The target is an ImmA/IrrE family metallo-endopeptidase.

Target sequence: MNVKTLVETYKTANPFTLADNLGIEYHYVDFPDKLKGRIVVDDEEPIILLNESIKETPMKYFVMGHELKHALDHSDLLGYYSLCYGGKGKLEREANDFAEELMYYFQKEIA

Starting binder: NKKEEEEKRKFYIYALALLDILRENMRNGEPVTDVEVSVEGLTDEQKEQFKEMFEEMLRKEQQ

Every structure here is predicted, and every verdict on binding comes from computing how good the modelled interface is, not from measurement.

## Positions 4 and 48

What happens when the binder's glutamate 4 goes to threonine and glutamate 48 to alanine? The calculation strongly disfavors the pair. Neither glutamate holds a steady contact with the target, yet the new design cannot be placed on it with confidence. The contacts do not explain why.

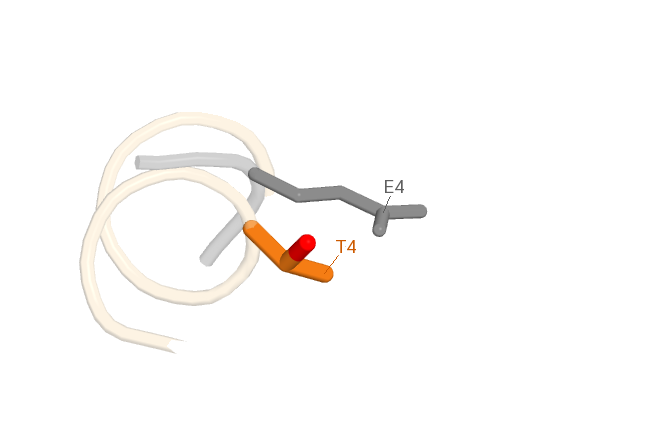
Glutamate 4 to threonine, with the old side chain gray and the new one orange; target residues, blue in these close-ups, are too distant to appear. In every panel, a dashed line is a polar contact in that particular model; the description keeps to bonds found in a majority of the models.

## Positions 17 and 41

What about alanine 17 to glycine with glycine 41 to lysine? This design is predicted to bind more tightly and becomes the best design so far. Ala17 rested against the target's Phe31, which Gly17 only grazes, while Lys41 forms a new salt bridge with the target's Asp30. The binder shifts, giving up some packing on target Pro32 and Val40, but its Ile13 reaches Leu49 and its Tyr14 hydrogen-bonds to the Asp30 backbone. Either swap, or both, may be responsible.

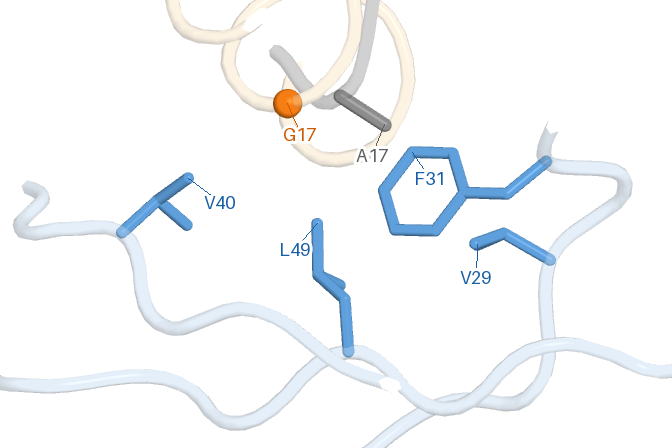
Alanine 17 to glycine, beside target Val29, Phe31, Val40 and Leu49.

## Positions 21 and 24

How do isoleucine 21 to leucine and glutamate 24 to glutamine fare? Weaker binding is predicted. Leu21 keeps the target's Leu35 but trades Phe31 for Pro32. Glu24 made salt bridges with target Arg38 and Lys88, whereas neutral Gln24 only hydrogen-bonds to Arg38. Both packing and charge could contribute.

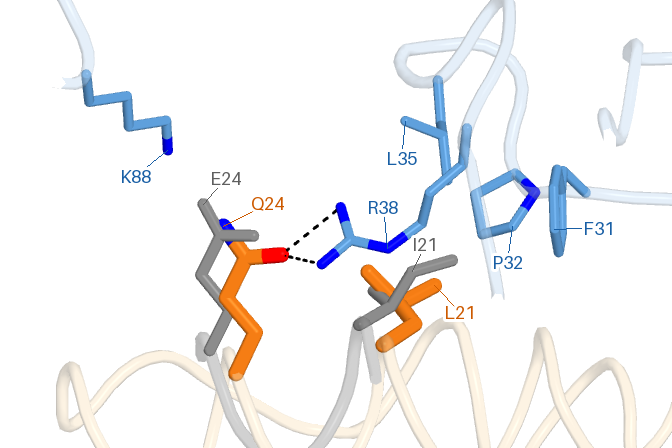
Isoleucine 21 to leucine and glutamate 24 to glutamine, with target Phe31, Pro32, Leu35, Arg38 and Lys88.

## Position 34

What does aspartate 34 to leucine do? It is disfavored by the calculation. Leucine still lies against the target's Pro32, but replaces a salt bridge to the target's Lys34 with nonpolar contact. The bridge from binder Lys41 to Asp30 also disappears.

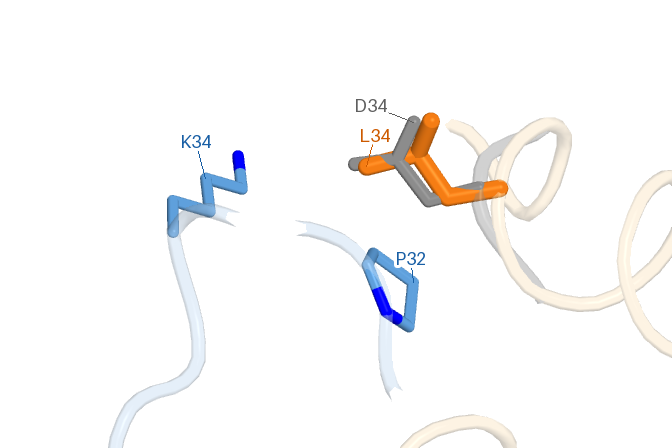
Aspartate 34 to leucine, near target Pro32 and Lys34.

## Position 10

And lysine 10 to methionine? The swap is predicted to be advantageous and joins the best design so far. Lysine hardly reached the target's His27, while methionine packs against it, although binder Ile13 loses its own contact there. A flexible, uncharged chain probably suits the histidine ring better.

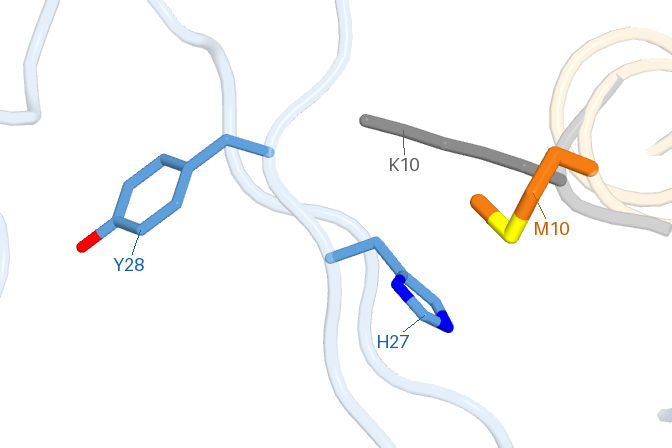
Lysine 10 to methionine, beside target His27 and Tyr28.

## Positions 14 and 41

What follows from tyrosine 14 to histidine with lysine 41 to tyrosine? Binding is predicted to be much weaker. Tyr14 lies across the target's Val29, Asp30 and Phe31. The smaller histidine keeps the hydrogen bond to the Asp30 backbone but misses Phe31, and Tyr41 offers nothing steady in place of the Asp30 salt bridge.

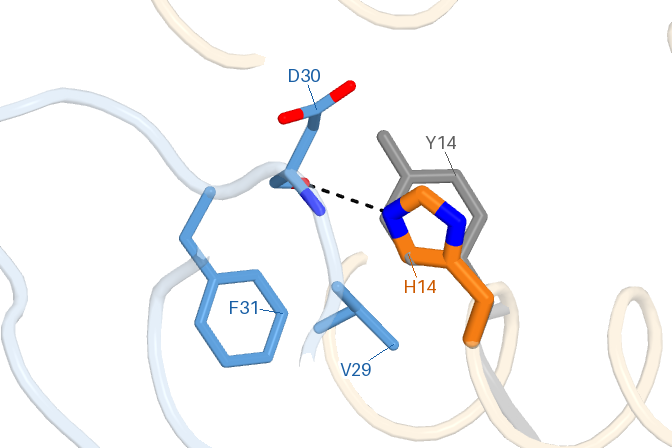
Tyrosine 14 to histidine, with target Val29, Asp30 and Phe31.

## Positions 14 and 41 again

How about tyrosine 14 to glutamine with lysine 41 to tryptophan? The calculation strongly disfavors this design. Gln14 retains the backbone hydrogen bond but packs only on the target's Val29, and Trp41 finds no lasting partner. Preserving that hydrogen bond appears insufficient when ring packing and the salt bridge go together.

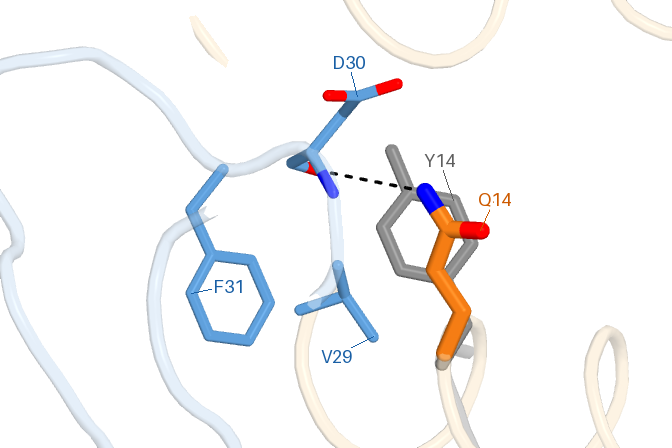
Tyrosine 14 to glutamine, with target Val29, Asp30 and Phe31.

## Positions 14 and 38

What if tyrosine 14 goes to lysine and serine 38 to valine? The pair is predicted to be very damaging. Val38 settles on the target's Pro32, which serine only brushed. Lys14, however, keeps just Val29 of the tyrosine's target partners, and binder Lys41 loses its salt bridge. The losses around position 14 are the likelier cause.

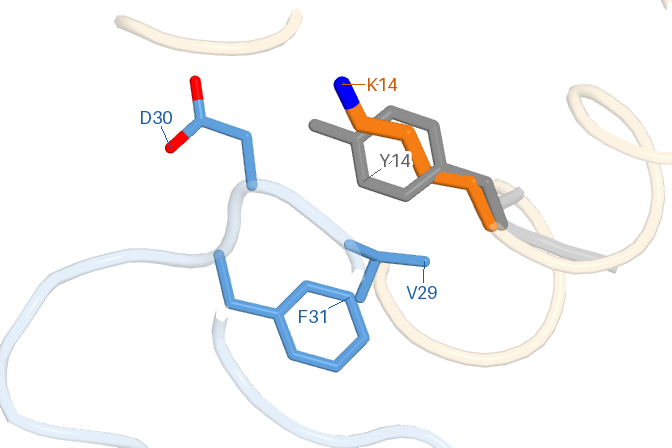
Tyrosine 14 to lysine, with target Val29, Asp30 and Phe31.

## Position 17

What comes of glycine 17 to glutamate? Far weaker binding is predicted. Glycine sits close to the target's nonpolar Phe31, Val40 and Leu49, and glutamate brings bulk and charge against Leu49. Binder Tyr14 loses Val29, Phe31 and its backbone hydrogen bond, despite gains for Tyr12 and Ile13. The larger residue probably unseats the helix.

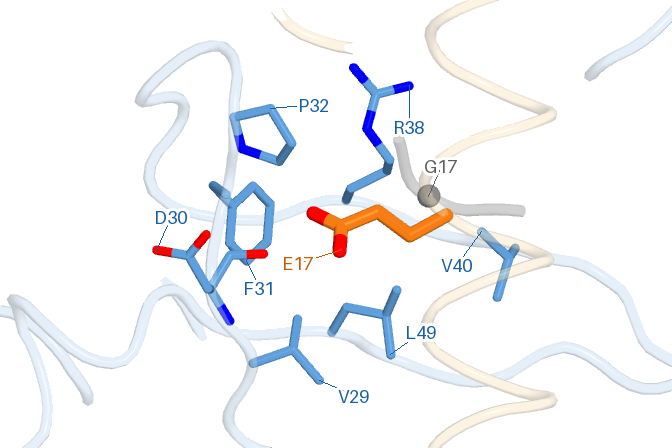
Glycine 17 to glutamate, among target residues including Phe31, Val40 and Leu49.

## Position 34 again

How does aspartate 34 to isoleucine compare? It is heavily disfavored by the calculation. Isoleucine keeps the target's Pro32 and adds contact with its Lys34, so lost packing is no explanation. As with leucine, a nonpolar group may be a poor substitute for an acid near that lysine.

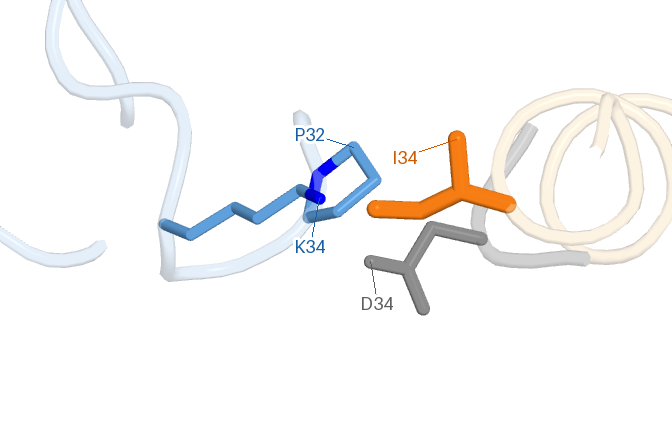
Aspartate 34 to isoleucine, near target Pro32 and Lys34.

## Position 38

What is the effect of serine 38 to alanine? The design is predicted to bind more weakly. Serine lightly touches the target's Asp30 and Pro32, and alanine has no steady contact, suggesting that even marginal reach counts here.

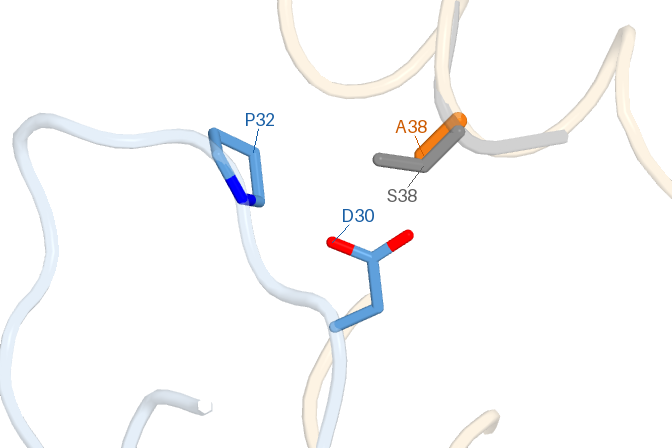
Serine 38 to alanine, near target Asp30 and Pro32.

## Position 16

What about leucine 16 to valine? The predicted damage is large. Both residues pack on the target's Val40, so the contacts offer no clear explanation. Valine is shorter and less suited to a helix, and either property might matter.

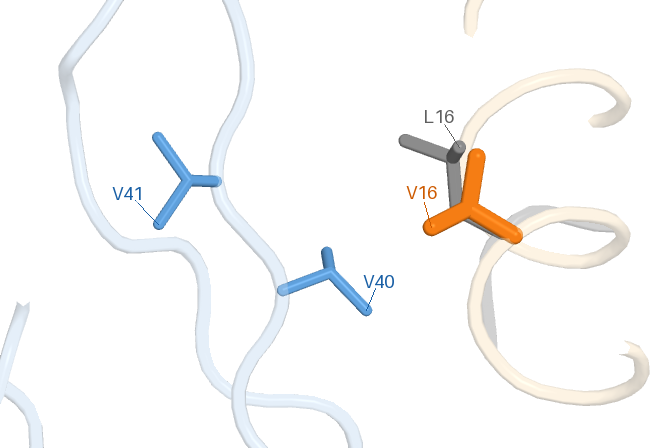
Leucine 16 to valine, beside target Val40 and Val41.

## Positions 13 and 34

How do isoleucine 13 to methionine and aspartate 34 to glutamate perform? Together they are predicted to bind much more weakly. Met13 keeps the target's Ile47 but exchanges Leu49 for His27. Glu34 preserves the charge and touches target Pro32 and Lys34, without a salt bridge. The blame cannot be divided between them.

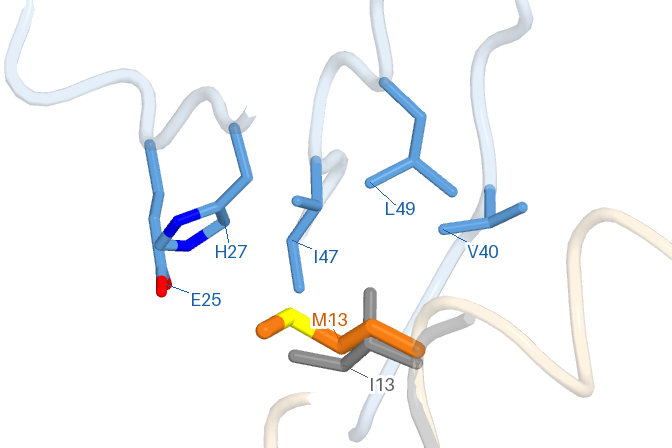
Isoleucine 13 to methionine, with target residues including His27, Ile47 and Leu49.

## Positions 12 and 13

And tyrosine 12 to methionine with isoleucine 13 to methionine? The calculation is strongly against this pair. Position 12 loses its faint contact with the target's Asp42, and Met13 again leaves Leu49 for His27. The recurrence suggests that branched isoleucine fits this nonpolar patch better, though Met13 is never tested alone.

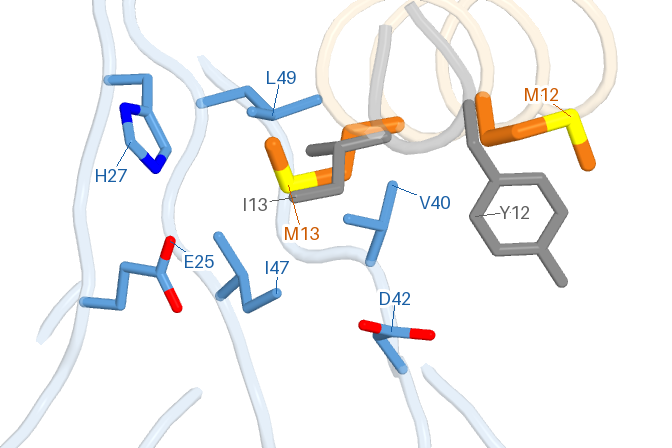
Tyrosine 12 and isoleucine 13 to methionine, with target residues including His27, Asp42, Ile47 and Leu49.

## Positions 20 and 38

What happens with aspartate 20 to serine and serine 38 to valine? The calculation favors this design, making it the best design so far. Ser20 replaces a salt bridge to the target's Arg38 with a hydrogen bond, and binder Val38 turns a glancing contact with Pro32 into real packing. Binder Glu24 still pairs with the arginine, perhaps making another acid unnecessary, but neither swap can be credited alone.

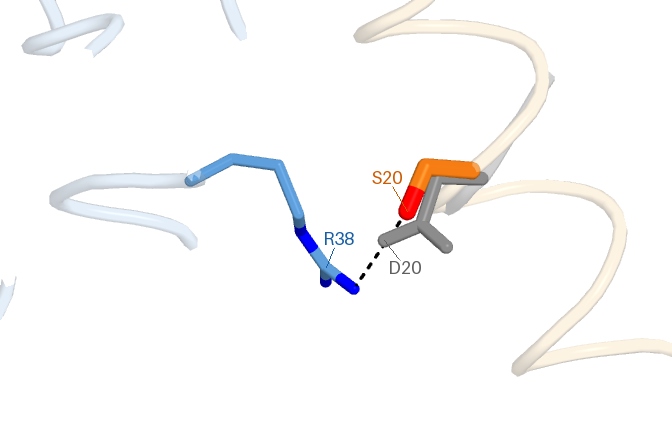
Aspartate 20 to serine, beside target Arg38.

## Position 9

What does arginine 9 to glutamate do? It is predicted to weaken binding sharply. Arginine bridges the target's Glu25 and Asp42, while glutamate makes no steady contact and is probably repelled by these acids. The salt bridge from binder Lys41 goes too.

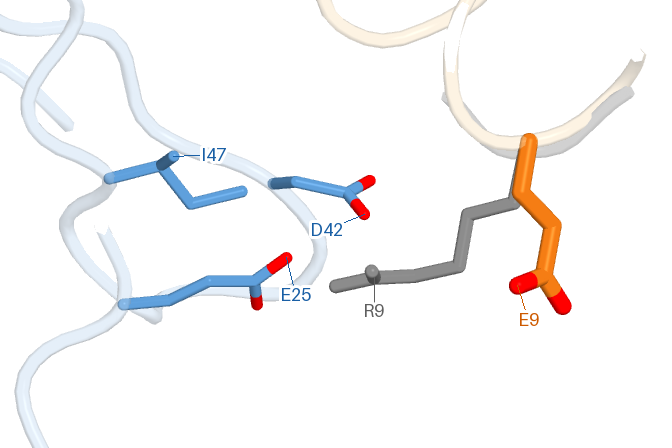
Arginine 9 to glutamate, near target Glu25, Asp42 and Ile47.

## Positions 9 and 20

What about arginine 9 to lysine with serine 20 to tryptophan? The design is strongly disfavored, and its placement on the target becomes uncertain. Lysine keeps the charge but may not span the target's Glu25 and Asp42 as arginine does, and tryptophan may be too bulky where serine met Arg38. Without a reliable structure, both ideas are conjecture.

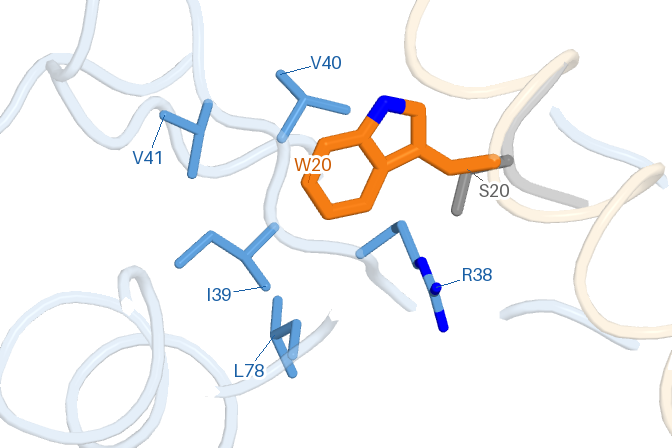
Serine 20 to tryptophan, with target residues including Arg38, Val40 and Leu78.

## Position 14

How does tyrosine 14 to valine fare? Much weaker binding is predicted. Valine reaches only the target's Val29, losing Asp30, Phe31 and the backbone hydrogen bond, and binder Lys41 loses its salt bridge. It seems too short to cover this surface.

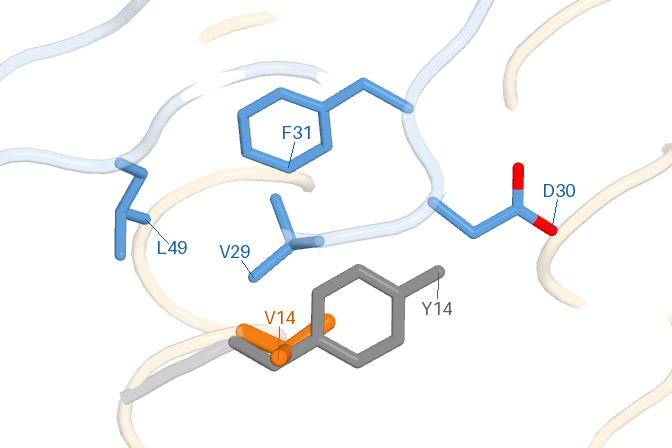
Tyrosine 14 to valine, with target Val29, Asp30, Phe31 and Leu49.

## Position 14 again

And tyrosine 14 to leucine? The calculation disfavors it, though less severely than valine. Leucine holds the target's Val29 and Phe31 but gives up Asp30 and the hydrogen bond, while binder Ile13 and Leu16 gain contacts. Reaching Phe31 may soften the loss, since every other replacement here misses it.

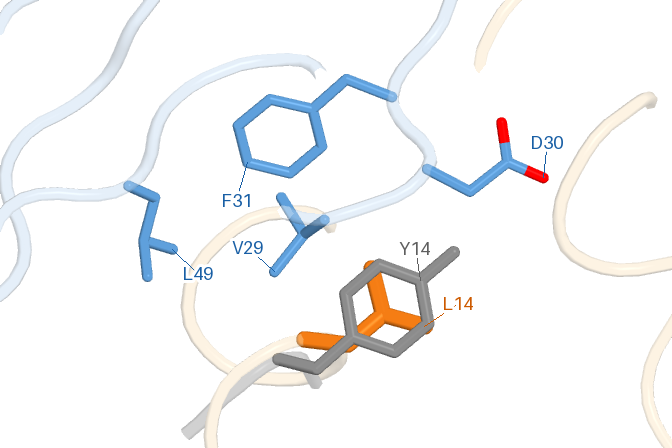
Tyrosine 14 to leucine, with target Val29, Asp30, Phe31 and Leu49.

## What the predictions favor

The best design overall carries lysine 10 to methionine, alanine 17 to glycine, aspartate 20 to serine, serine 38 to valine and glycine 41 to lysine. Its interface is modelled with confidence, and it is predicted to bind far more tightly than the start.

Final binder: NKKEEEEKRMFYIYALGLLSILRENMRNGEPVTDVEVVVEKLTDEQKEQFKEMFEEMLRKEQQ

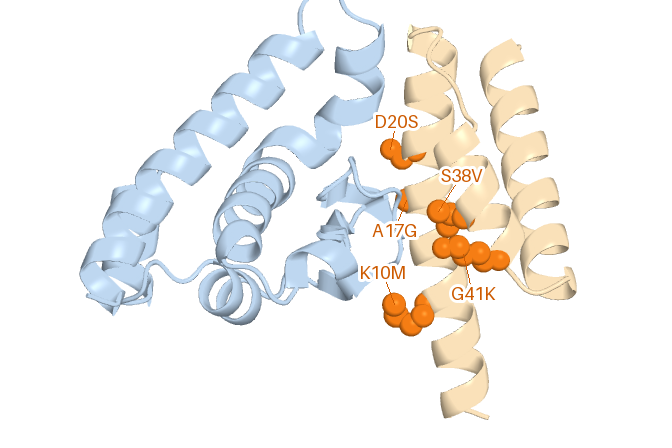
The final complex, with the target pale blue, the binder pale orange and side chains that differ from the start as orange spheres.

The predictions favor a nonpolar face on the binder's first helix: Met10 on target His27, Ile13 on Ile47 and Leu49, Leu16 on Val40, and Ile21 on Phe31 and Leu35. Binder Tyr14 supplies both a broad ring across target Val29 to Phe31 and a backbone hydrogen bond, and tiny Gly17 appears to let the helix sit close.

Around this face, they favor complementary polar groups: binder Arg9 against target Glu25 and Asp42, Glu24 against Arg38 and Lys88, and Lys41 against Asp30, with small Ser20 meeting Arg38. Beside the target's Pro32, the binder's second helix does best with Asp34 and Val38.

The swaps to avoid, by these calculations, are an acid at binder position 9 or 17, a smaller or nonaromatic residue at 14, valine at 16 and nonpolar residues at 34. Methionine at 13, tryptophan at 20 and aromatics at 41 also look unfavorable, though each is seen only alongside another swap.